# Design review: a minibinder against PTS sugar transporter subunit IIA

The target was PTS sugar transporter subunit IIA from Gammaproteobacteria.

Target sequence: MDNQTTILRETLSPGRIRLNQDASSKKKALEICAAVLAEADDALDQDSILEALIAREKLGSTALEQGIALPHCRVGDCIKPLCALITLREGVDFEARDHQLSNILCALIVPEDSAEEHLDILAAIARLLSEPSNRQDILESASSSELYLKITDSEYYDHGD

Starting binder sequence: MTEEEKDMVTQVLVTFLKFFLDEGDIKSKEQLRSIVYRLLKKIDPSGPPDEEHIERVFRRSLQ

Structure prediction before any mutation:
Amino acid sequence: MDNQTTILRETLSPGRIRLNQDASSKKKALEICAAVLAEADDALDQDSILEALIAREKLGSTALEQGIALPHCRVGDCIKPLCALITLREGVDFEARDHQLSNILCALIVPEDSAEEHLDILAAIARLLSEPSNRQDILESASSSELYLKITDSEYYDHGD
Amino acid sequence: MTEEEKDMVTQVLVTFLKFFLDEGDIKSKEQLRSIVYRLLKKIDPSGPPDEEHIERVFRRSLQ
Repeated sequence: MDNQTTILRETLSPGRIRLNQDASSKKKALEICAAVLAEADDALDQDSILEALIAREKLGSTALEQGIALPHCRVGDCIKPLCALITLREGVDFEARDHQLSNILCALIVPEDSAEEHLDILAAIARLLSEPSNRQDILESASSSELYLKITDSEYYDHGD
Repeated sequence: MTEEEKDMVTQVLVTFLKFFLDEGDIKSKEQLRSIVYRLLKKIDPSGPPDEEHIERVFRRSLQ
């Protein structure tokens, strides 16, 4: 199993994959991200994560092209990188440059003092989202557990190139 | 990787890493490029992205 798959498996979990969520606004979408991320550790405060995610978005949109947004921030009580993967039943306006609504959210929180750990997770997230077929698998999935097993299997990336 | 896949990878990396540049953890755009290059090689060892491509994605992320 390659390093990127190992890091993704450790940073994501079946419980931090939430499919077909309903959000009426960007703030509601960020609320979902914060709630899901806070479940990873009792020390994490959902409201603190939400405030940090909102503050980051005010610096500039985290939306990419092709319906992806990457909410992210540093969190003081976070001891390791944690990722949430969320799909929205209906896309939400994250002010993407291509004017597409965002329906895949890959949210990432990292410790305030750690830079080295989250660099490898960035490569893992980038590889996951790179292929249109991977993004389609995410959008079409009906099972968080099955999706987790699929995207954290190194064979998934060997055949997708 | 296809050129479209490389473009998406670069968008993801620049979006995350621009945040760290703006917070001062990354001291220069040259350092940012070096980190992006290193991470791209981990994903696809077949070759580095060209400098023009990285600059284009950076501009699209709206400083």

All structures and outcomes below were computed, and none was confirmed by experiment.

## 1. Glutamate 51 to lysine

Changing the binder's glutamate 51 to lysine scored level with the starting design, which remained the running best. Neither side chain at this helix 3 position kept hold of the target, which may explain why reversing the charge mattered so little.

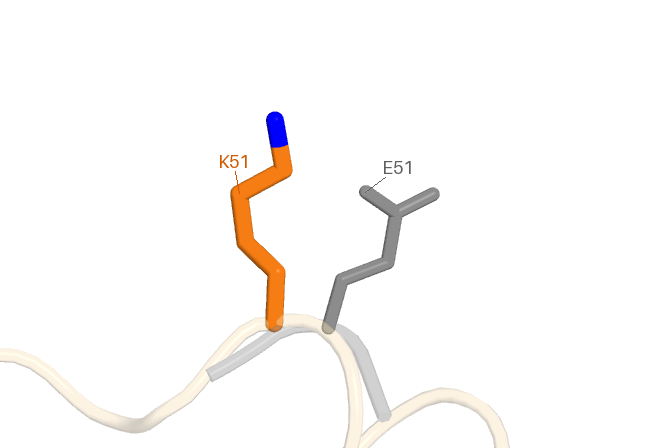
Glutamate 51 (gray) to lysine (orange), with no target residue, otherwise drawn in blue, close enough to appear. These views use one predicted model apiece and draw its polar contacts as dashes; the description keeps to bonds found in a majority of the models.

## 2. Lysine 29 to glutamate and glutamate 52 to alanine

This candidate paired lysine 29 to glutamate in helix 2 with glutamate 52 to alanine in helix 3, and it came out ahead in the prediction, becoming the running best. Neither position engaged the target before or after. Elsewhere, binder Thr15 reached target Thr62, and binder Asp7 no longer lay near the like-charged target Glu65. The benefit was presumably indirect and could not be assigned to either mutation alone.

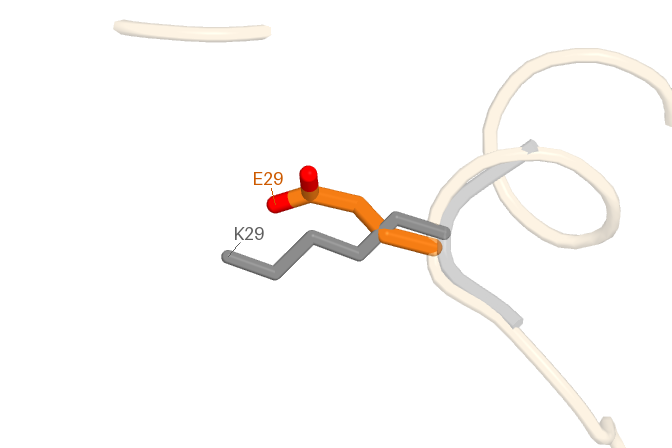
Lysine 29 to glutamate, with no target residue near enough to draw.

## 3. Arginine 60 to glutamate

Arginine 60 to glutamate, in helix 3, left predicted affinity about the same and was not kept. The backbone hydrogen bond to target Arg97 persisted, while a like-charge pairing with that residue became a salt bridge. Binder Arg38 lost its salt bridge to target Glu116, possibly offsetting any benefit.

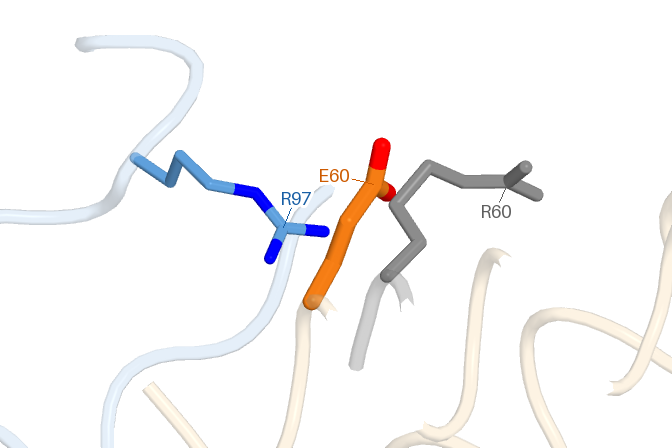
Arginine 60 to glutamate, beside target Arg97.

## 4. Phenylalanine 19 to glutamate and aspartate 25 to histidine

Together, phenylalanine 19 to glutamate in helix 1 and aspartate 25 to histidine in the following loop brought neither a predicted gain nor a loss, so the running best stood. Glu19 stayed against target Arg56 and His72 but gave up the ring's contacts with Cys73 and Arg74. His25 rested against target Arg74, where the aspartate had formed a salt bridge.

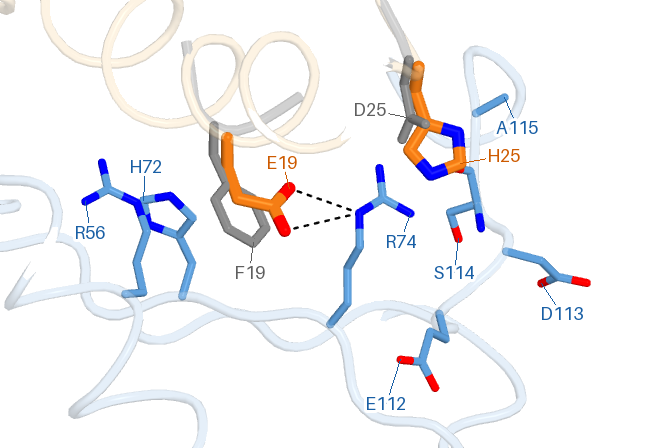
Phenylalanine 19 to glutamate and aspartate 25 to histidine, with target residues including Arg56, His72 and Arg74.

## 5. Glutamate 4 to serine

With glutamate 4 to serine, the candidate scored alongside the running best and was set aside. Near the start of helix 1, the glutamate had only grazed target Pro132 and Arg135, so little was apparently lost when the shorter serine made no lasting contact.

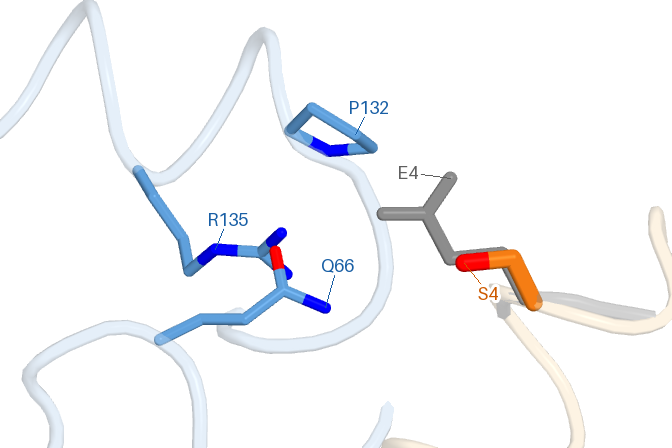
Glutamate 4 to serine, near target Gln66, Pro132 and Arg135.

## 6. Leucine 13 to tryptophan

Predicted affinity decreased with leucine 13 to tryptophan in helix 1, and the leucine was retained. Tryptophan preserved the contacts with target Leu122 and Ala126, reached Ala123 and hydrogen-bonded to the Leu122 backbone. However, the binder lost links elsewhere, including the Arg38 salt bridge to target Glu116 and the Lys42 backbone hydrogen bond to target Gln4. The bulky ring may have displaced helix 2.

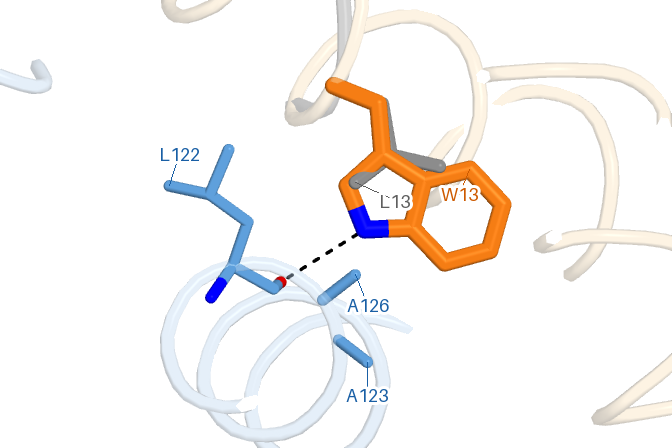
Leucine 13 to tryptophan, against target Leu122, Ala123 and Ala126.

## 7. Arginine 60 to lysine

Arginine 60 to lysine came out even in the prediction and was not carried forward. Lysine traded the arginine's backbone hydrogen bond and charge repulsion at target Arg97 for a salt bridge to target Glu65. As with glutamate, a new ion pair here seemed to be worth little.

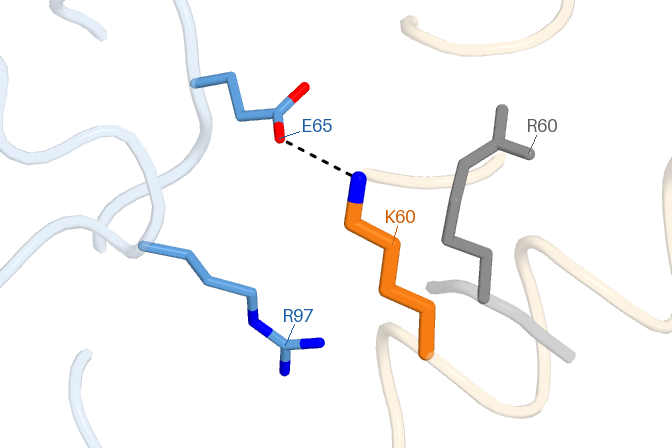
Arginine 60 to lysine, with target Glu65 and Arg97.

## 8. Phenylalanine 19 to glutamate

On its own, phenylalanine 19 to glutamate scored about the same as the running best, which stayed in place. The side chain again held target Arg56 and His72 while releasing Cys73 and Arg74, and binder Gln11 lost its hydrogen bonds to target Glu65. A negative charge near the target's arginines may have compensated for the missing ring, although no salt bridge was modelled.

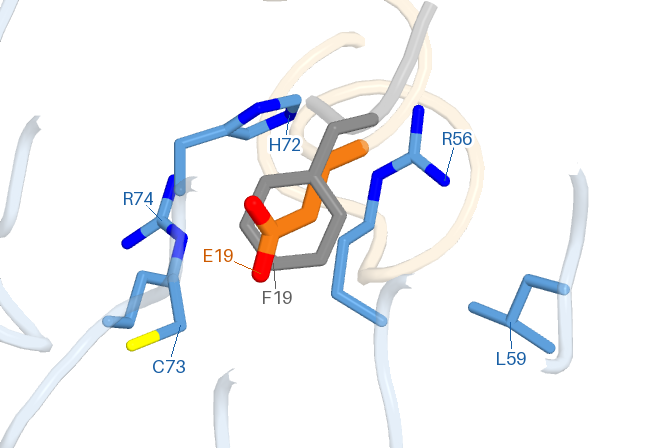
Phenylalanine 19 to glutamate, among target Arg56, Leu59, His72, Cys73 and Arg74.

## 9. Phenylalanine 19 to methionine

Predicted affinity held steady with phenylalanine 19 to methionine, and the mutation was not adopted. Methionine lay against target His72, Cys73 and Arg74 but no longer met Arg56. Taken with the glutamate result, this suggested that the site did not require an aromatic ring.

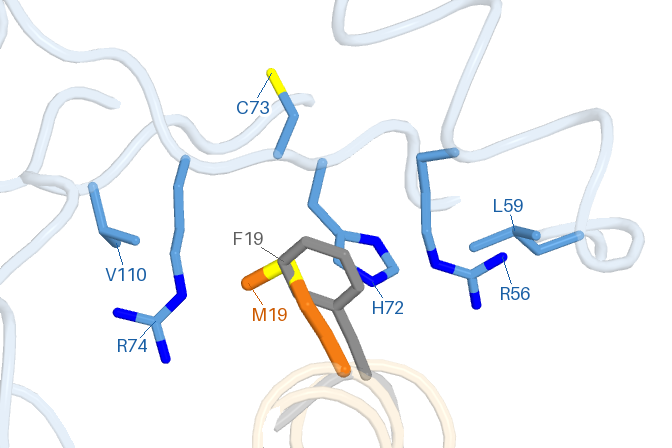
Phenylalanine 19 to methionine, with target residues including Arg56, His72, Cys73 and Arg74.

## 10. Methionine 8 to histidine and phenylalanine 20 to glutamine

Methionine 8 to histidine and phenylalanine 20 to glutamine, both in helix 1, produced a large predicted loss and were discarded. Met8 had nestled against target Gln66, Ile68 and Ser130. Of these, histidine kept only Gln66, while touching target Leu129 and hydrogen-bonding to the Glu65 and Leu129 backbones. Gln20 exchanged the ring's contact with target Arg74 for a hydrogen bond to His118.

Binder Gln11 and Val12 also parted from target Leu64 and Leu70, respectively. Polar bonds appeared to be a poor substitute for nonpolar packing, though neither mutation was tested separately.

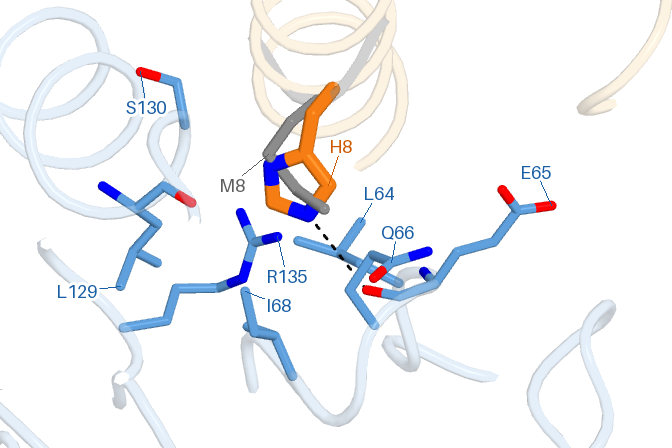
Methionine 8 to histidine, with target residues including Glu65, Gln66, Ile68, Leu129 and Ser130.

## 11. Glutamine 11 to asparagine

Shortening glutamine 11 to asparagine in helix 1 made no appreciable difference to predicted affinity, and glutamine stayed. Asparagine still touched target Leu64 but lost the hydrogen bonds to Glu65 and its backbone, implying that those bonds contributed little.

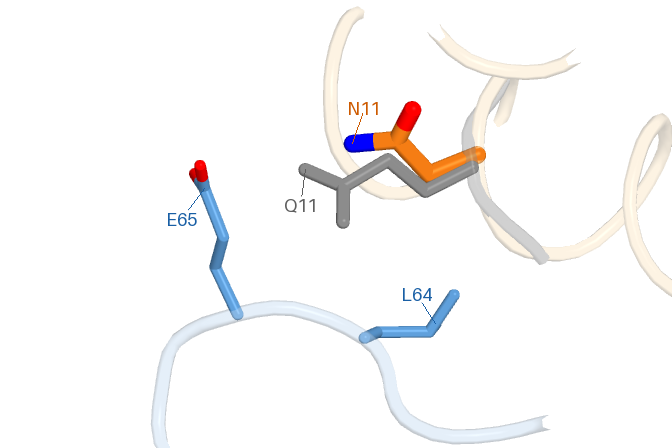
Glutamine 11 to asparagine, beside target Leu64 and Glu65.

## 12. Leucine 17 to tyrosine

The candidate carrying leucine 17 to tyrosine scored far below the running best and was dropped. This helix 1 side chain switched from target Leu122 to Leu119. Binder Leu13 lost contact with target Ala126, binder Lys42 with target Gln4, and binder Ile43 with target Arg127. The larger, hydroxyl-bearing ring probably disturbed how helices 1 and 2 sat on the target.

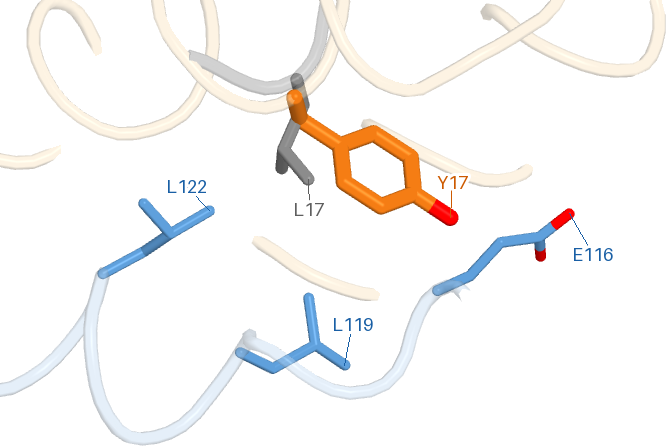
Leucine 17 to tyrosine, near target Glu116, Leu119 and Leu122.

## 13. Threonine 15 to tryptophan

Threonine 15 to tryptophan, in helix 1, came out behind in the prediction and was not kept. Tryptophan maintained contact with target Thr62 and Leu64 and added a hydrogen bond to the Ala63 backbone, but lost Leu70. The compact threonine may have fitted that nonpolar surface more closely.

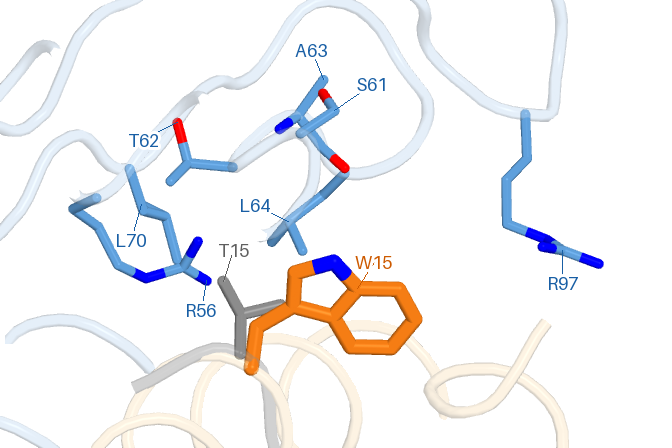
Threonine 15 to tryptophan, with target residues including Thr62, Ala63, Leu64 and Leu70.

## 14. Phenylalanine 16 to tryptophan

Enlarging phenylalanine 16 to tryptophan in helix 1 gave a predicted loss, leaving the running best unchanged. Both rings sat among target Leu70, His72, Leu108, Leu122 and Ile125, and tryptophan added a hydrogen bond to His72. These contacts did not explain the loss, although this largely hydrophobic pocket may have suited the smaller ring.

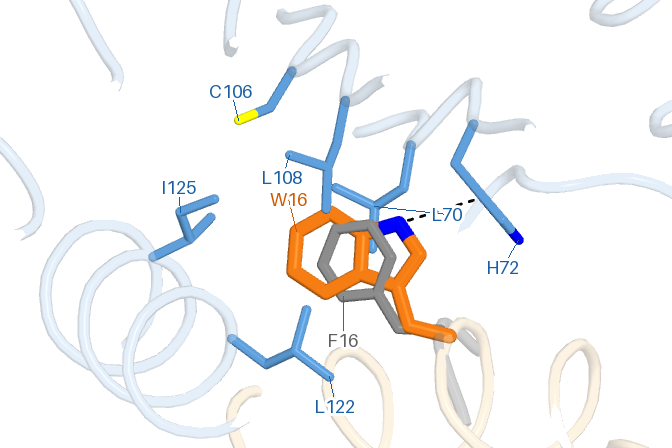
Phenylalanine 16 to tryptophan, among target Leu70, His72, Cys106, Leu108, Leu122 and Ile125.

## 15. Serine 61 to threonine

Serine 61 to threonine, near the end of helix 3, scored above the running best and was carried forward. Serine had only brushed target Arg97, and threonine had no stable target partner. Binder Thr15 left target Thr62 and binder Asp7 again neared target Glu65, reversing the shifts seen in candidate 2. The contacts offered no explanation for the gain.

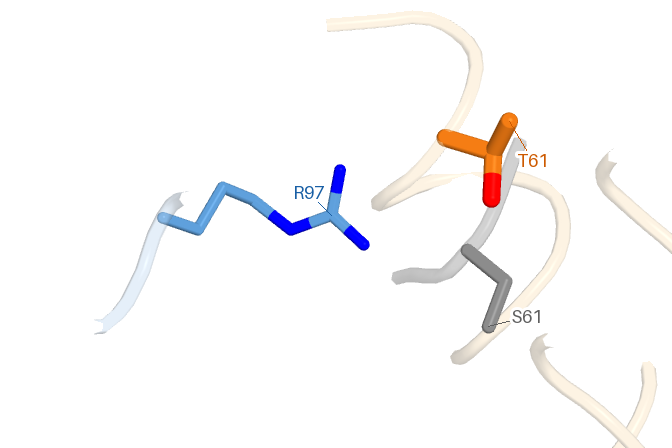
Serine 61 to threonine near target Arg97, with the old binder superimposed on the new pose.

## 16. Isoleucine 54 to valine

Trimming isoleucine 54 to valine decreased predicted affinity relative to the new running best, so isoleucine remained. Neither residue at this helix 3 position held a target contact, and the only addition was a salt bridge from binder Arg60 to target Glu65. The cause may have been looser packing within the binder, which interface contacts could not reveal.

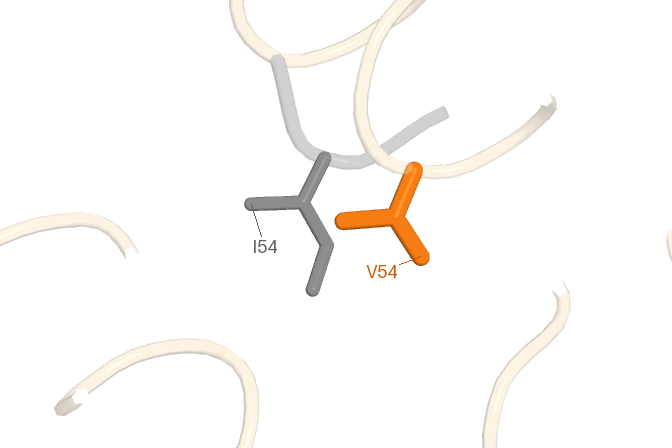
Isoleucine 54 to valine, with no target residue close enough to show.

## 17. Leucine 17 to valine

With leucine 17 to valine, predicted affinity increased and the candidate became the running best. Valine gave up the leucine's contact with target Leu122, and binder Val9 and Leu13 also lost packing against that target helix. In exchange, binder Phe20 settled against target Ala115 and Leu122, and binder Ile35 met target Glu116. A smaller residue may have given these neighbours room, consistent with the large loss from tyrosine.

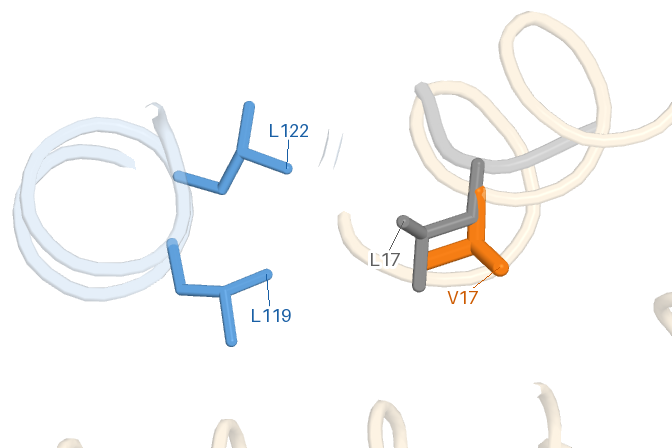
Leucine 17 to valine, near target Leu119 and Leu122.

## 18. Arginine 60 to histidine

Arginine 60 to histidine scored on a par with the running best and was not retained. In this background, neither residue stayed in touch with the target, in keeping with the position's earlier indifference to glutamate and lysine.

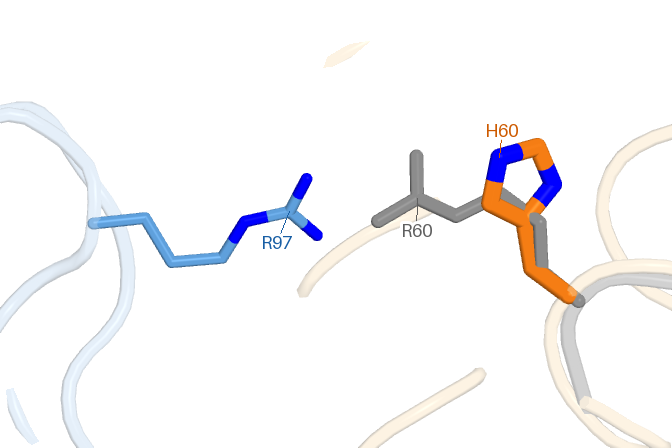
Arginine 60 to histidine, with target Arg97.

## The overall best design

Candidate 17 was the overall best, scoring far above the starting design with a confidently predicted interface. It carried lysine 29 to glutamate, glutamate 52 to alanine, serine 61 to threonine and leucine 17 to valine.

Final binder sequence: MTEEEKDMVTQVLVTFVKFFLDEGDIKSEEQLRSIVYRLLKKIDPSGPPDEAHIERVFRRTLQ

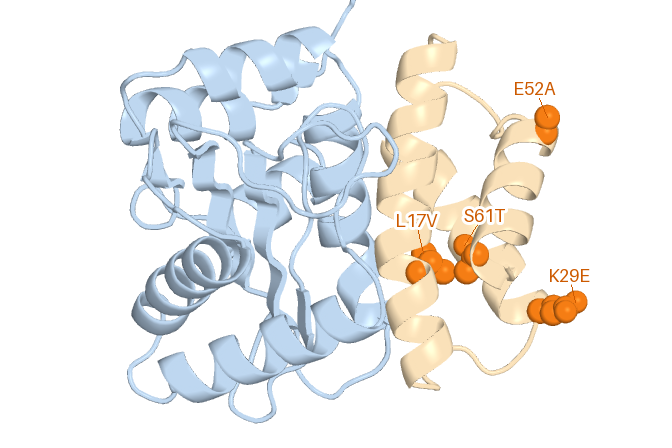
The final complex, with the target in pale blue, the binder in pale orange and side chains that differ from the start as orange spheres.

## What the predictions favored

Helix 1 carried the nonpolar centre of the modelled interface. Binder Phe16 occupied the pocket formed by target Leu70, His72, Leu108, Leu122 and Ile125. Binder Met8, Val12 and Thr15 covered the patch around target Leu64, Ile68 and Leu70, while binder Phe20 met target Val110, Ala115 and Leu122.

From helix 2, Leu39 and Ile43 lay along the target helix between Leu119 and Arg127. Complementary charges accompanied this packing: binder Glu23 and Asp25 paired with target Arg74, and binder Arg38 and Lys42 with target Glu116 and Asp120. None of these binder positions was tested alone.

The predictions favored phenylalanine at binder position 16, leucine at 13, compact threonine at 15 and a small aliphatic valine at 17. They also preferred the nonpolar Met8 and Phe20 to the polar pair tried. Positions 4, 11, 19, 51 and 60 tolerated their substitutions. No retained mutation made a lasting target contact, so positions behind the interface also deserved attention.

The main thing to avoid was added bulk on helix 1, namely tryptophan at 13, 15 or 16 and tyrosine at 17. Extra hydrogen bonds did not rescue the tryptophans, and the predictions appeared to favor closely fitting nonpolar side chains over new polar bonds.